The binder covers a patch of the target where greasy side chains on short strands and helices lie beside an arginine-bearing loop and a lysine. The target is a receptor protein-tyrosine kinase from a protostome, possibly just one domain of it. The binder is a nanobody that reaches it mainly through the loops CDR1, CDR2 and CDR3.

Target sequence: MVHGDLADLLRRNNPVMRSSDRDITLEKTDLIDISLQIANGMTYLTSKHFVHRDLATRNCLVGEGFVVKISDFGMARNVYTCDYYRIGRSRMLPVLWMSPESMKYGRFTTESDIWAFGVVLWEIFSYGRQPYYGIDTTWCLKFRELQ

Starting nanobody: EVQLVESGGGLVQAGDSLRLSCTASGRDSDYALVAWFRQAPGKEREFVSVIFQIRGYSDYADSVRGRFSISADSAKNTVYLQMNSLKPEDTAVYYCAVPSDDSDGWWREKSFYDHWGQGTQVTVSS

Folding the sequences together gives this model.
Amino acid sequence: MVHGDLADLLRRNNPVMRSSDRDITLEKTDLIDISLQIANGMTYLTSKHFVHRDLATRNCLVGEGFVVKISDFGMARNVYTCDYYRIGRSRMLPVLWMSPESMKYGRFTTESDIWAFGVVLWEIFSYGRQPYYGIDTTWCLKFRELQ
Amino acid sequence: EVQLVESGGGLVQAGDSLRLSCTASGRDSDYALVAWFRQAPGKEREFVSVIFQIRGYSDYADSVRGRFSISADSAKNTVYLQMNSLKPEDTAVYYCAVPSDDSDGWWREKSFYDHWGQGTQVTVSS
Repeated sequence: MVHGDLADLLRRNNPVMRSSDRDITLEKTDLIDISLQIANGMTYLTSKHFVHRDLATRNCLVGEGFVVKISDFGMARNVYTCDYYRIGRSRMLPVLWMSPESMKYGRFTTESDIWAFGVVLWEIFSYGRQPYYGIDTTWCLKFRELQ
Repeated sequence: EVQLVESGGGLVQAGDSLRLSCTASGRDSDYALVAWFRQAPGKEREFVSVIFQIRGYSDYADSVRGRFSISADSAKNTVYLQMNSLKPEDTAVYYCAVPSDDSDGWWREKSFYDHWGQGTQVTVSS
């Protein structure tokens, strides 16, 4: 995809970041348009009875003209390791995007996808800040800069 | 290999408090989720409590909710179970556990876990 994943795009173009290597300028109207495209994508997936289970900006791809597509799988797991919490030896869960019901019972439904979309909106309008800001993720920010 | 050691068990009277500790050691001992189970004589192990150490999410069995509190000290790699208002029904061997990679269940189920401590006995006299 021309612009890669949405999480990286948001973070590279955060107005408070001192990076001089940004590709584009994201205005508020662009963020609203991106949000609407993801909402439309979720509406389509829901109409097909598909439960995504890992909806997050890291799993949205951005093409030319800010065309946004929801990725059908969690390929971002190997790159965004700080967005996942290790539960067992190799089991990793996107805890900060999970609904209370998913946390308590391990069930993923259309309702848990709707919950995750709310977290995606927060990511978009915070330019990719990790949810629940104030949890210690300092070392994770360093690894993200290294790619 | 992770090694889990429980401590803090003992004999107490009904109404007393007791604090159990679970210390993890070993090279791959950085689990984010730790649970407590207990086993009374002649019964199966049952879920007591669970904590996600980073986020602070915790959950409890209904029989202990409001009396037991789970917490963690990541600097000591230790999880605690504070047990208040103890009852004779709380008499059991208490185990801490960490999850399996291939569990079908979830953290309230013993099959979710594949590493267990040796247990610590708690006896509550009337």

Every structure and binding outcome here is a computational prediction, with nothing measured. Residues are numbered sequentially along each chain, not by an antibody scheme. All swaps are in the binder, and each variant is made from, and compared with, the best design so far.

Problem: With glutamate in place of Tyr57 in CDR2 and aspartate in place of Ser103 in CDR3, does the binder bind more or less avidly?

Solution: Less avidly, the prediction suggests. Tyr57 rested on target Met103, and the binder's Ser103 made a backbone hydrogen bond to target Arg91. A charge is probably a poor neighbour for methionine, but the variant has no reliable pose, and either swap could be responsible.

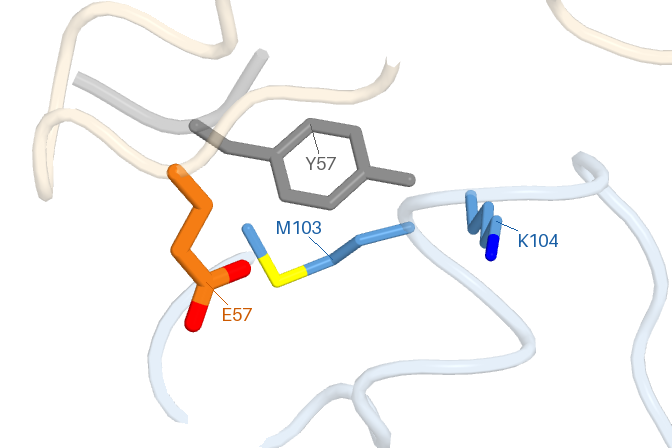
Glutamate in place of Tyr57 near target Met103 and Lys104, with the old side chain gray, the new one orange and target residues blue. Dashes in these pictures mark polar contacts in a single prediction; some don't hold up in repeat predictions, and the text doesn't count them.

Problem: What would you expect threonine in place of Leu33 in CDR1, with methionine in place of Phe52 in CDR2, to do to binding?

Solution: Weaken it, by prediction. Both original residues touched target Ile87, and Phe52 also covered target Val95 and Met103. The pair may cover this greasy patch less well, though the new pose is too uncertain to tell.

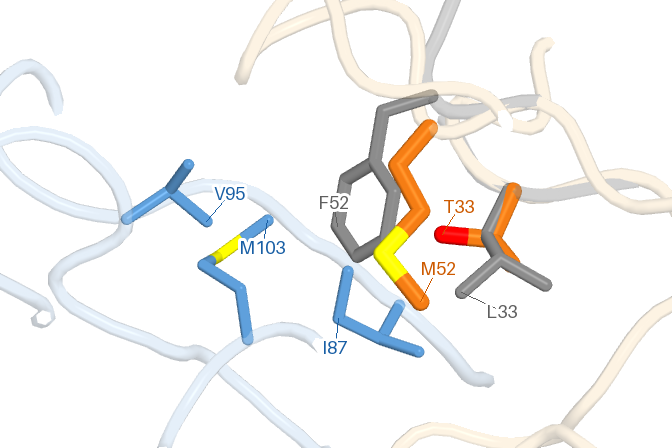
Methionine in place of Phe52 and threonine in place of Leu33, laid onto the earlier pose, with target Ile87, Val95 and Met103.

Problem: Does glutamine in place of Asp101 in CDR3 favour or disfavour binding?

Solution: It is predicted to do neither. Aspartate hydrogen-bonded to target Arg89 and Ser90, whereas glutamine keeps only a backbone-to-backbone bond with Arg89. The binder's Gly105 gains a backbone bond to target Arg91, which may compensate.

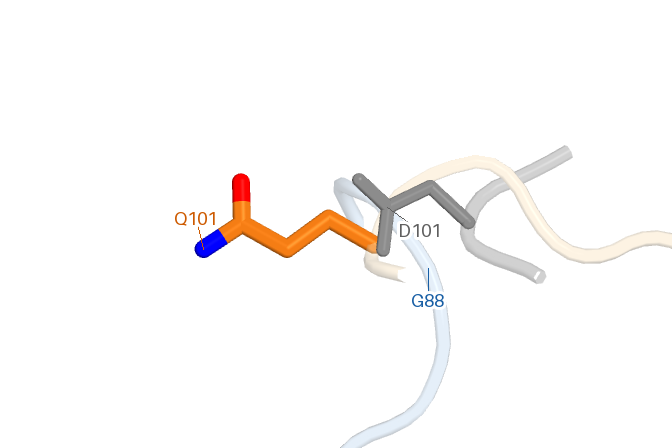
Glutamine in place of Asp101 near target Gly88, with the old binder laid onto the new pose.

Problem: Is the variant with glutamate in place of His115 in CDR3 a weaker or stronger partner?

Solution: Apparently neither, in the model. Histidine's hydrogen bond to target Arg89 disappears, and glutamate finds no lasting partner despite its suitable charge. A new salt bridge from the binder's Asp28 to target Arg86 may offset the loss.

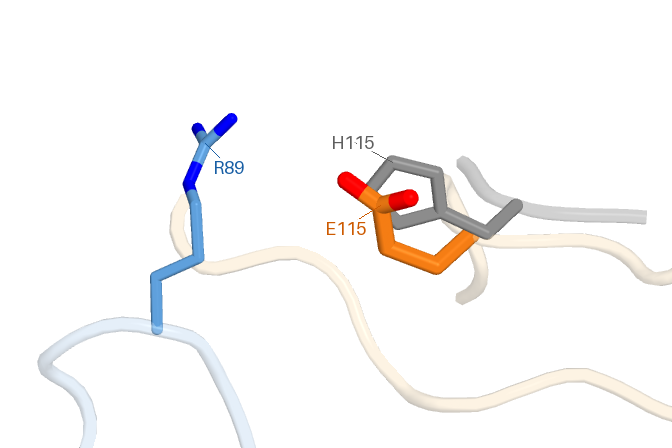
Glutamate in place of His115, with target Arg89.

Problem: Does isoleucine in place of Leu33 in CDR1, with glutamate in place of Asp102 in CDR3, improve recognition of the target?

Solution: No; predicted recognition is about the same. Isoleucine keeps leucine's contact with target Ile87 and adds target Tyr85, but the pose shifts and the binder's Phe52 leaves Ile87. Asp102 only grazed target Arg91, and glutamate holds nothing steadily.

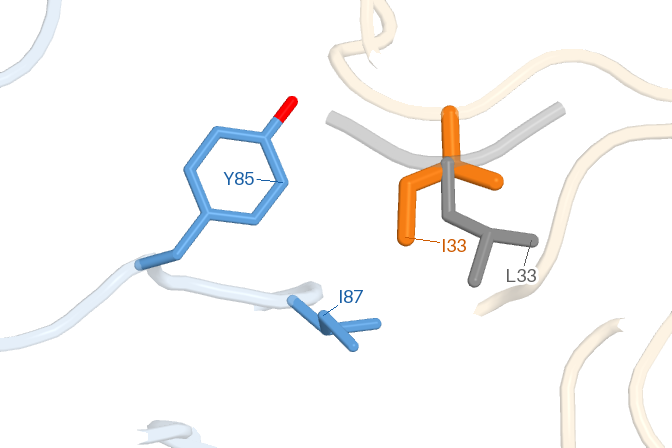
Isoleucine in place of Leu33, with target Tyr85 and Ile87.

Problem: Would a variant with tryptophan in place of both Ile54 in CDR2 and Asp101 in CDR3 bind less well than the best design so far?

Solution: Yes, less well, as computed. Ile54 lay against target Tyr85, and Asp101 bonded to target Arg89 and Ser90. The bulky rings may be hard to accommodate, but no dependable pose emerges to check this.

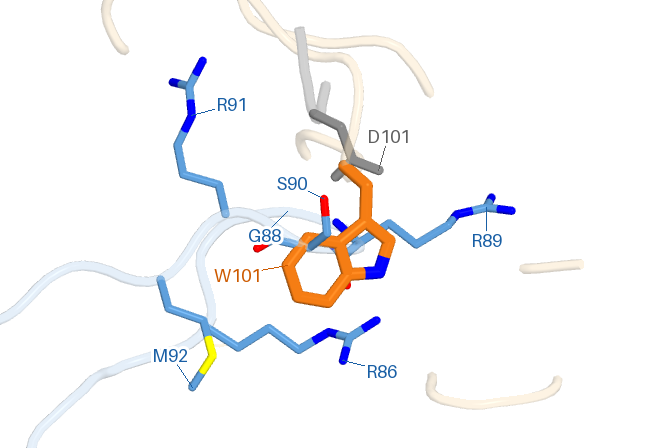
Tryptophan in place of Asp101, laid onto the earlier pose, with target Arg86 and Gly88 through Met92.

Problem: With tyrosine in place of Asp101 as the only swap, does the binder bind more or less avidly?

Solution: Apparently neither; predicted binding looks unchanged. The pose shifts, and the ring lies against target Gly88 and Arg89, trading aspartate's hydrogen bonds for packing. This position seems to tolerate both bulk and loss of charge.

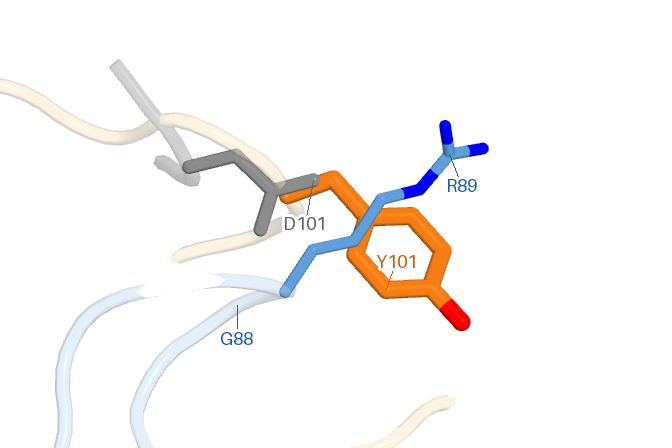
Tyrosine in place of Asp101 beside target Gly88 and Arg89, with the old binder laid onto the new pose.

Problem: What should threonine in place of Tyr31 in CDR1, with glutamate in place of Asp101 in CDR3, do to binding?

Solution: Probably strengthen it, the model says. Threonine gives up tyrosine's contact with target Gly88. In a shifted pose, glutamate forms a salt bridge with target Arg89 and a backbone bond to target Ser90, while the binder's Glu1 loses its bridge to Arg89. Glutamate's longer reach may help, but the swaps share the result, and both are carried forward.

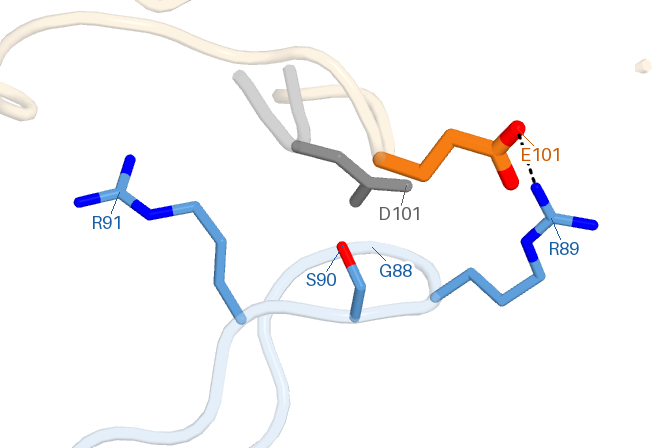
Glutamate in place of Asp101, with target Gly88, Arg89, Ser90 and Arg91.

Problem: Comment on whether alanine in place of Ser29 in CDR1 favours or disfavours binding.

Solution: It favours predicted binding and is kept. Serine had no regular partner, and alanine merely brushes target Lys142, so the contacts do not explain the gain.

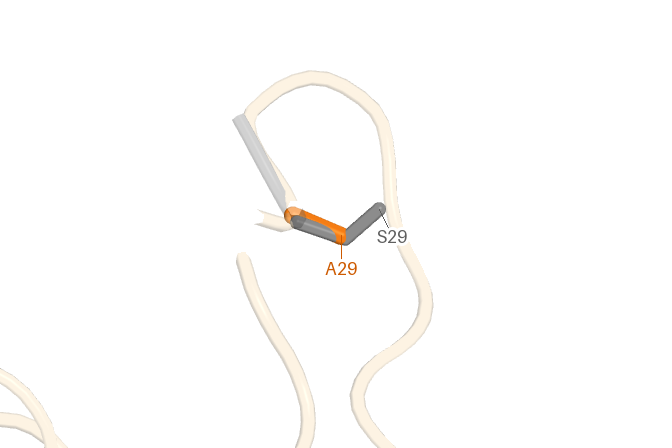
Alanine in place of Ser29, with the old binder laid onto the new pose and no target residue near enough to draw.

Problem: Is the variant with histidine in place of Arg27 in CDR1 and threonine in place of Arg55 in CDR2 a weaker or stronger partner?

Solution: Weaker, it appears from the prediction. Position 27 makes no steady contact either way. Arg55 hydrogen-bonded to the backbone of target Val95 and Met98 and lay against target Val95, Leu96, Met103 and Tyr132. Short threonine hardly reaches this surface, making it the likelier cause.

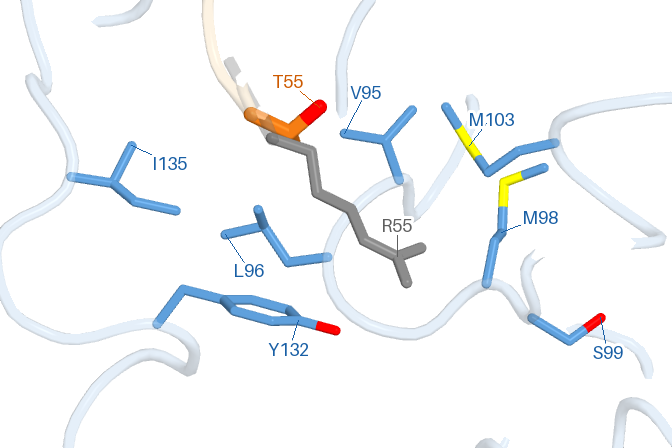
Threonine in place of Arg55, with target Val95, Leu96, Met98, Ser99, Met103, Tyr132 and Ile135.

Problem: Does tyrosine in place of Arg108 in CDR3 confer improved recognition?

Solution: Yes, predicted recognition improves, and the swap stays. Arginine placed a positive charge near positive target Lys104. Tyrosine instead packs against that lysine, which also gains a salt bridge with the binder's Asp59. Relieving repulsion plausibly lets both contacts form.

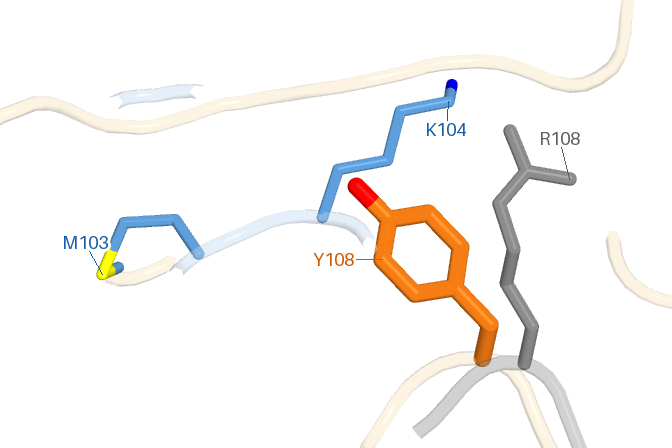
Tyrosine in place of Arg108, with target Met103 and Lys104.

Problem: Would a variant with valine in place of Phe112 in CDR3 bind less well than the best design so far?

Solution: Yes, far less well, by prediction. The phenyl ring rested on target Ile87, which valine seems too short to reach. The binder's Ile54 also leaves target Tyr85, and new contacts elsewhere evidently fail to compensate.

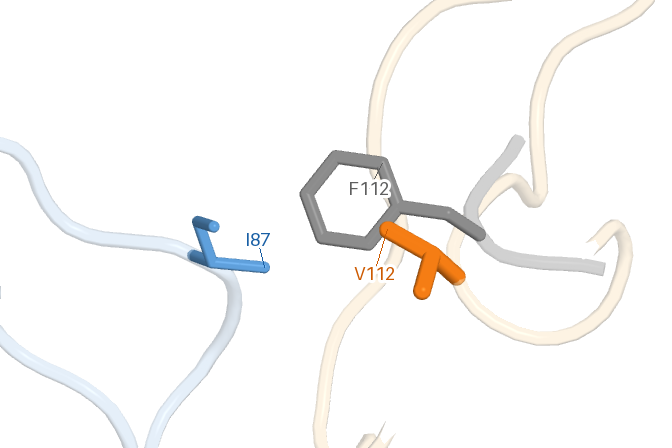
Valine in place of Phe112, with target Ile87.

Problem: With glutamate in place of Asp30 in CDR1 and arginine in place of Tyr108 in CDR3, does the binder bind more or less avidly?

Solution: Less avidly, the model suggests. Position 30 exchanges a faint touch on target Lys142 for faint ones on target Tyr85 and Trp139. Restoring arginine removes both the packing on target Lys104 and that lysine's bridge to the binder's Asp59, which probably matters more.

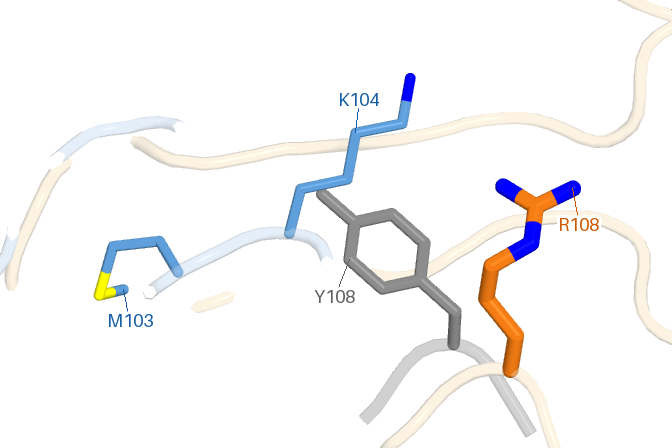
Arginine in place of Tyr108, with target Met103 and Lys104.

Problem: What do you expect from glutamate in place of Asp30 in CDR1 together with tryptophan in place of Phe112 in CDR3?

Solution: Much weaker predicted binding. Yet glutamate gains a hydrogen bond to target Tyr85, and tryptophan, like phenylalanine, touches target Ile87. The binder's Trp107 loses target Leu93, but the contacts hardly explain so large a drop. The bigger ring may disturb CDR3, though glutamate could also contribute.

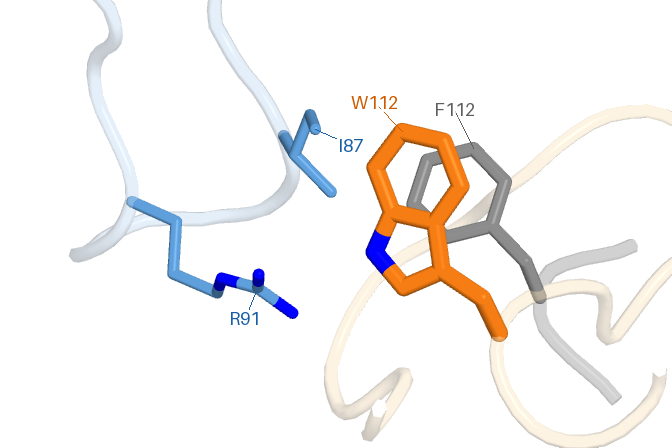
Tryptophan in place of Phe112, with target Ile87 and Arg91.

Problem: Does leucine in place of Tyr57 in CDR2 favour or disfavour binding?

Solution: It strongly disfavours predicted binding. Tyrosine lay on target Met103, and with leucine the binder cannot be placed with confidence. Aromatic rings pair well with methionine sulfur, so greasiness alone may be insufficient, a reading that also fits the earlier glutamate variant.

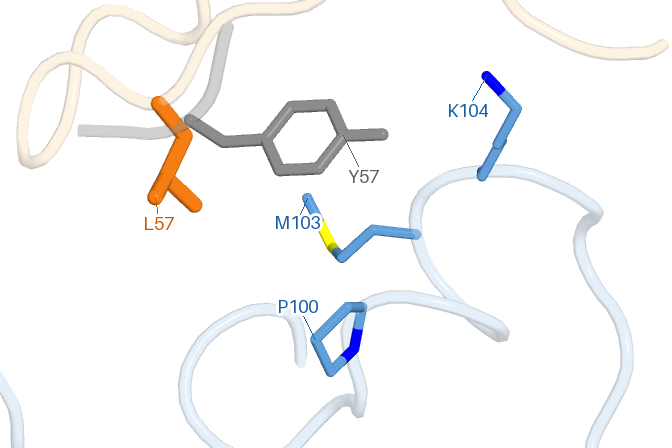
Leucine in place of Tyr57, laid onto the earlier pose, with target Pro100, Met103 and Lys104.

Problem: Is the variant with leucine in place of Phe52 in CDR2 and glycine in place of Ser100 in CDR3 a weaker or stronger partner?

Solution: Stronger, as modelled, and both swaps are kept. Leucine retains target Tyr85 and Val95 while giving up target Met103. Glycine lightly touches target Gly88, where serine had no steady contact, and the binder's Ser103 gains a hydrogen bond to target Arg91. Glycine may let CDR3 settle better, but neither swap can be credited alone.

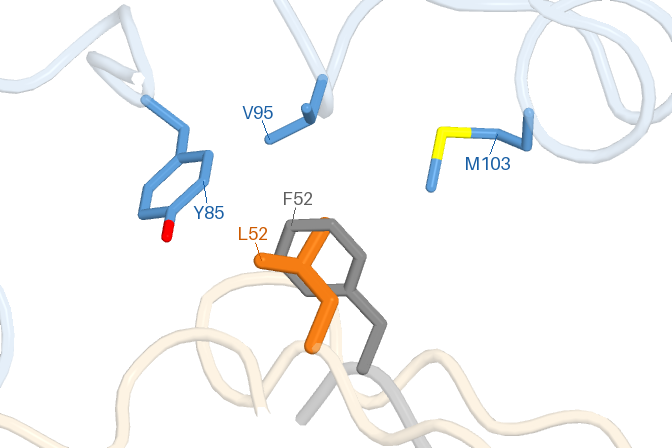
Leucine in place of Phe52, with target Tyr85, Val95 and Met103.

Problem: Does glutamine in place of Asp30 in CDR1, with valine in place of Ile54 in CDR2, improve recognition?

Solution: No, predicted recognition worsens. Glutamine settles on target Trp139, whereas aspartate only skimmed target Gln147. Isoleucine spanned target Tyr85, Val95 and Trp139, but valine keeps just Trp139, suggesting an underfilled hollow. The binder's Asp102 and Ser103 also lose their bonds to target Arg89 and Arg91.

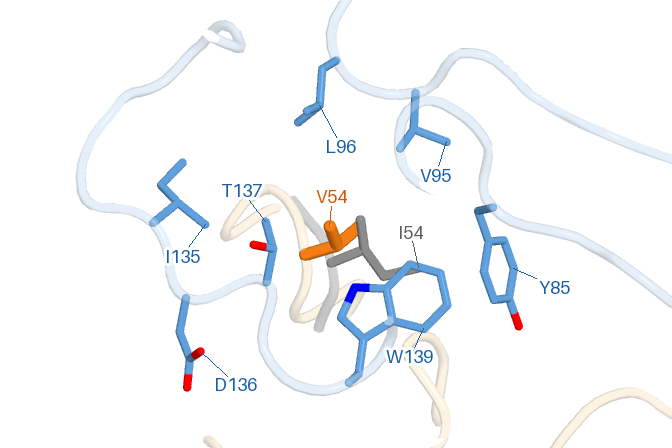
Valine in place of Ile54, with target residues including Tyr85, Val95 and Trp139.

Problem: Would a variant with valine in place of Arg55 in CDR2 and aspartate in place of Phe112 in CDR3 bind less well than the best design so far?

Solution: Yes, far less well, as computed, and without a trustworthy pose. Valine's side chain cannot supply arginine's hydrogen bonds to the backbone of target Val95 and Met98. Aspartate puts a charge where a ring lay on target Ile87 and Arg91. Either change could be costly.

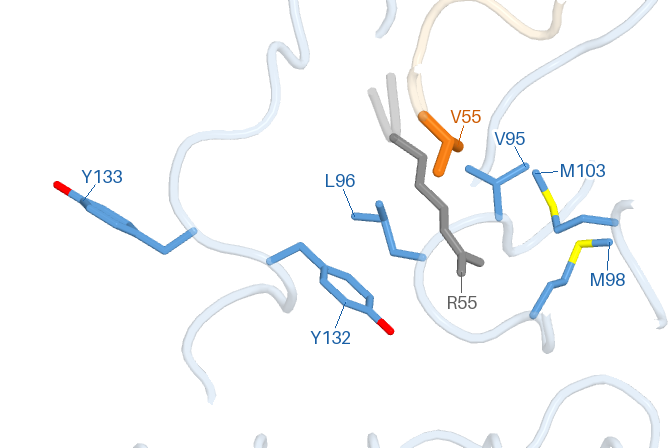
Valine in place of Arg55, with target Val95, Leu96, Met98, Met103, Tyr132 and Tyr133.

The best design overall carries Ala29, Thr31, Leu52, Gly100, Glu101 and Tyr108. It is predicted to bind far better than the starting nanobody, with a confidently modelled interface.

Final nanobody: EVQLVESGGGLVQAGDSLRLSCTASGRDADTALVAWFRQAPGKEREFVSVILQIRGYSDYADSVRGRFSISADSAKNTVYLQMNSLKPEDTAVYYCAVPGEDSDGWWYEKSFYDHWGQGTQVTVSS

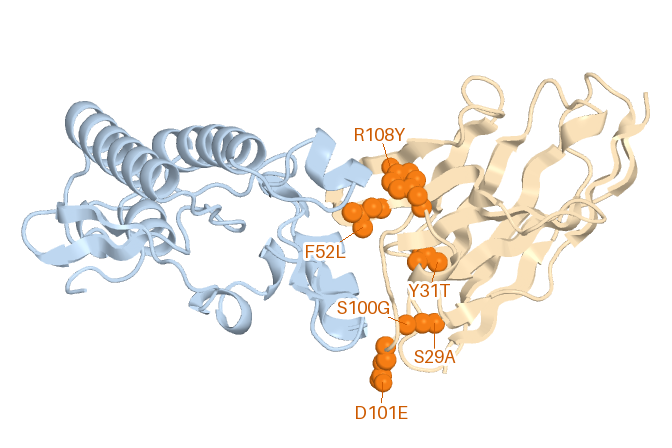
The final complex, with the target pale blue, the binder pale orange and the side chains that differ from the start as orange spheres.

The predictions favour hydrophobic cover matched to the target's shape. The binder's Leu52 and Ile54 lie on target Tyr85 and Val95, while its Trp106 and Trp107, never swapped here, cover target Leu93 and Met103 and bond to the backbone of Met103. Swaps made singly support tyrosine at binder position 57 against target Met103, and phenylalanine at 112 against target Ile87. Paired swaps suggest keeping the long Arg55 to reach the backbone of target Val95 and Met98.

Around the target's positive charges, the predictions favour acidic or neutral partners: the binder's Tyr108 and Asp59 at target Lys104, its Asp102 at target Arg89, and its Ser103 at target Arg91. Binder position 101 is fairly tolerant, and its glutamate is not among the main contacts of the final interface. The changes predicted to be best avoided are a positive charge at 108, loss of the ring at 57 or 112 and, more tentatively, shortening 55 or changing the size of 54 or 112.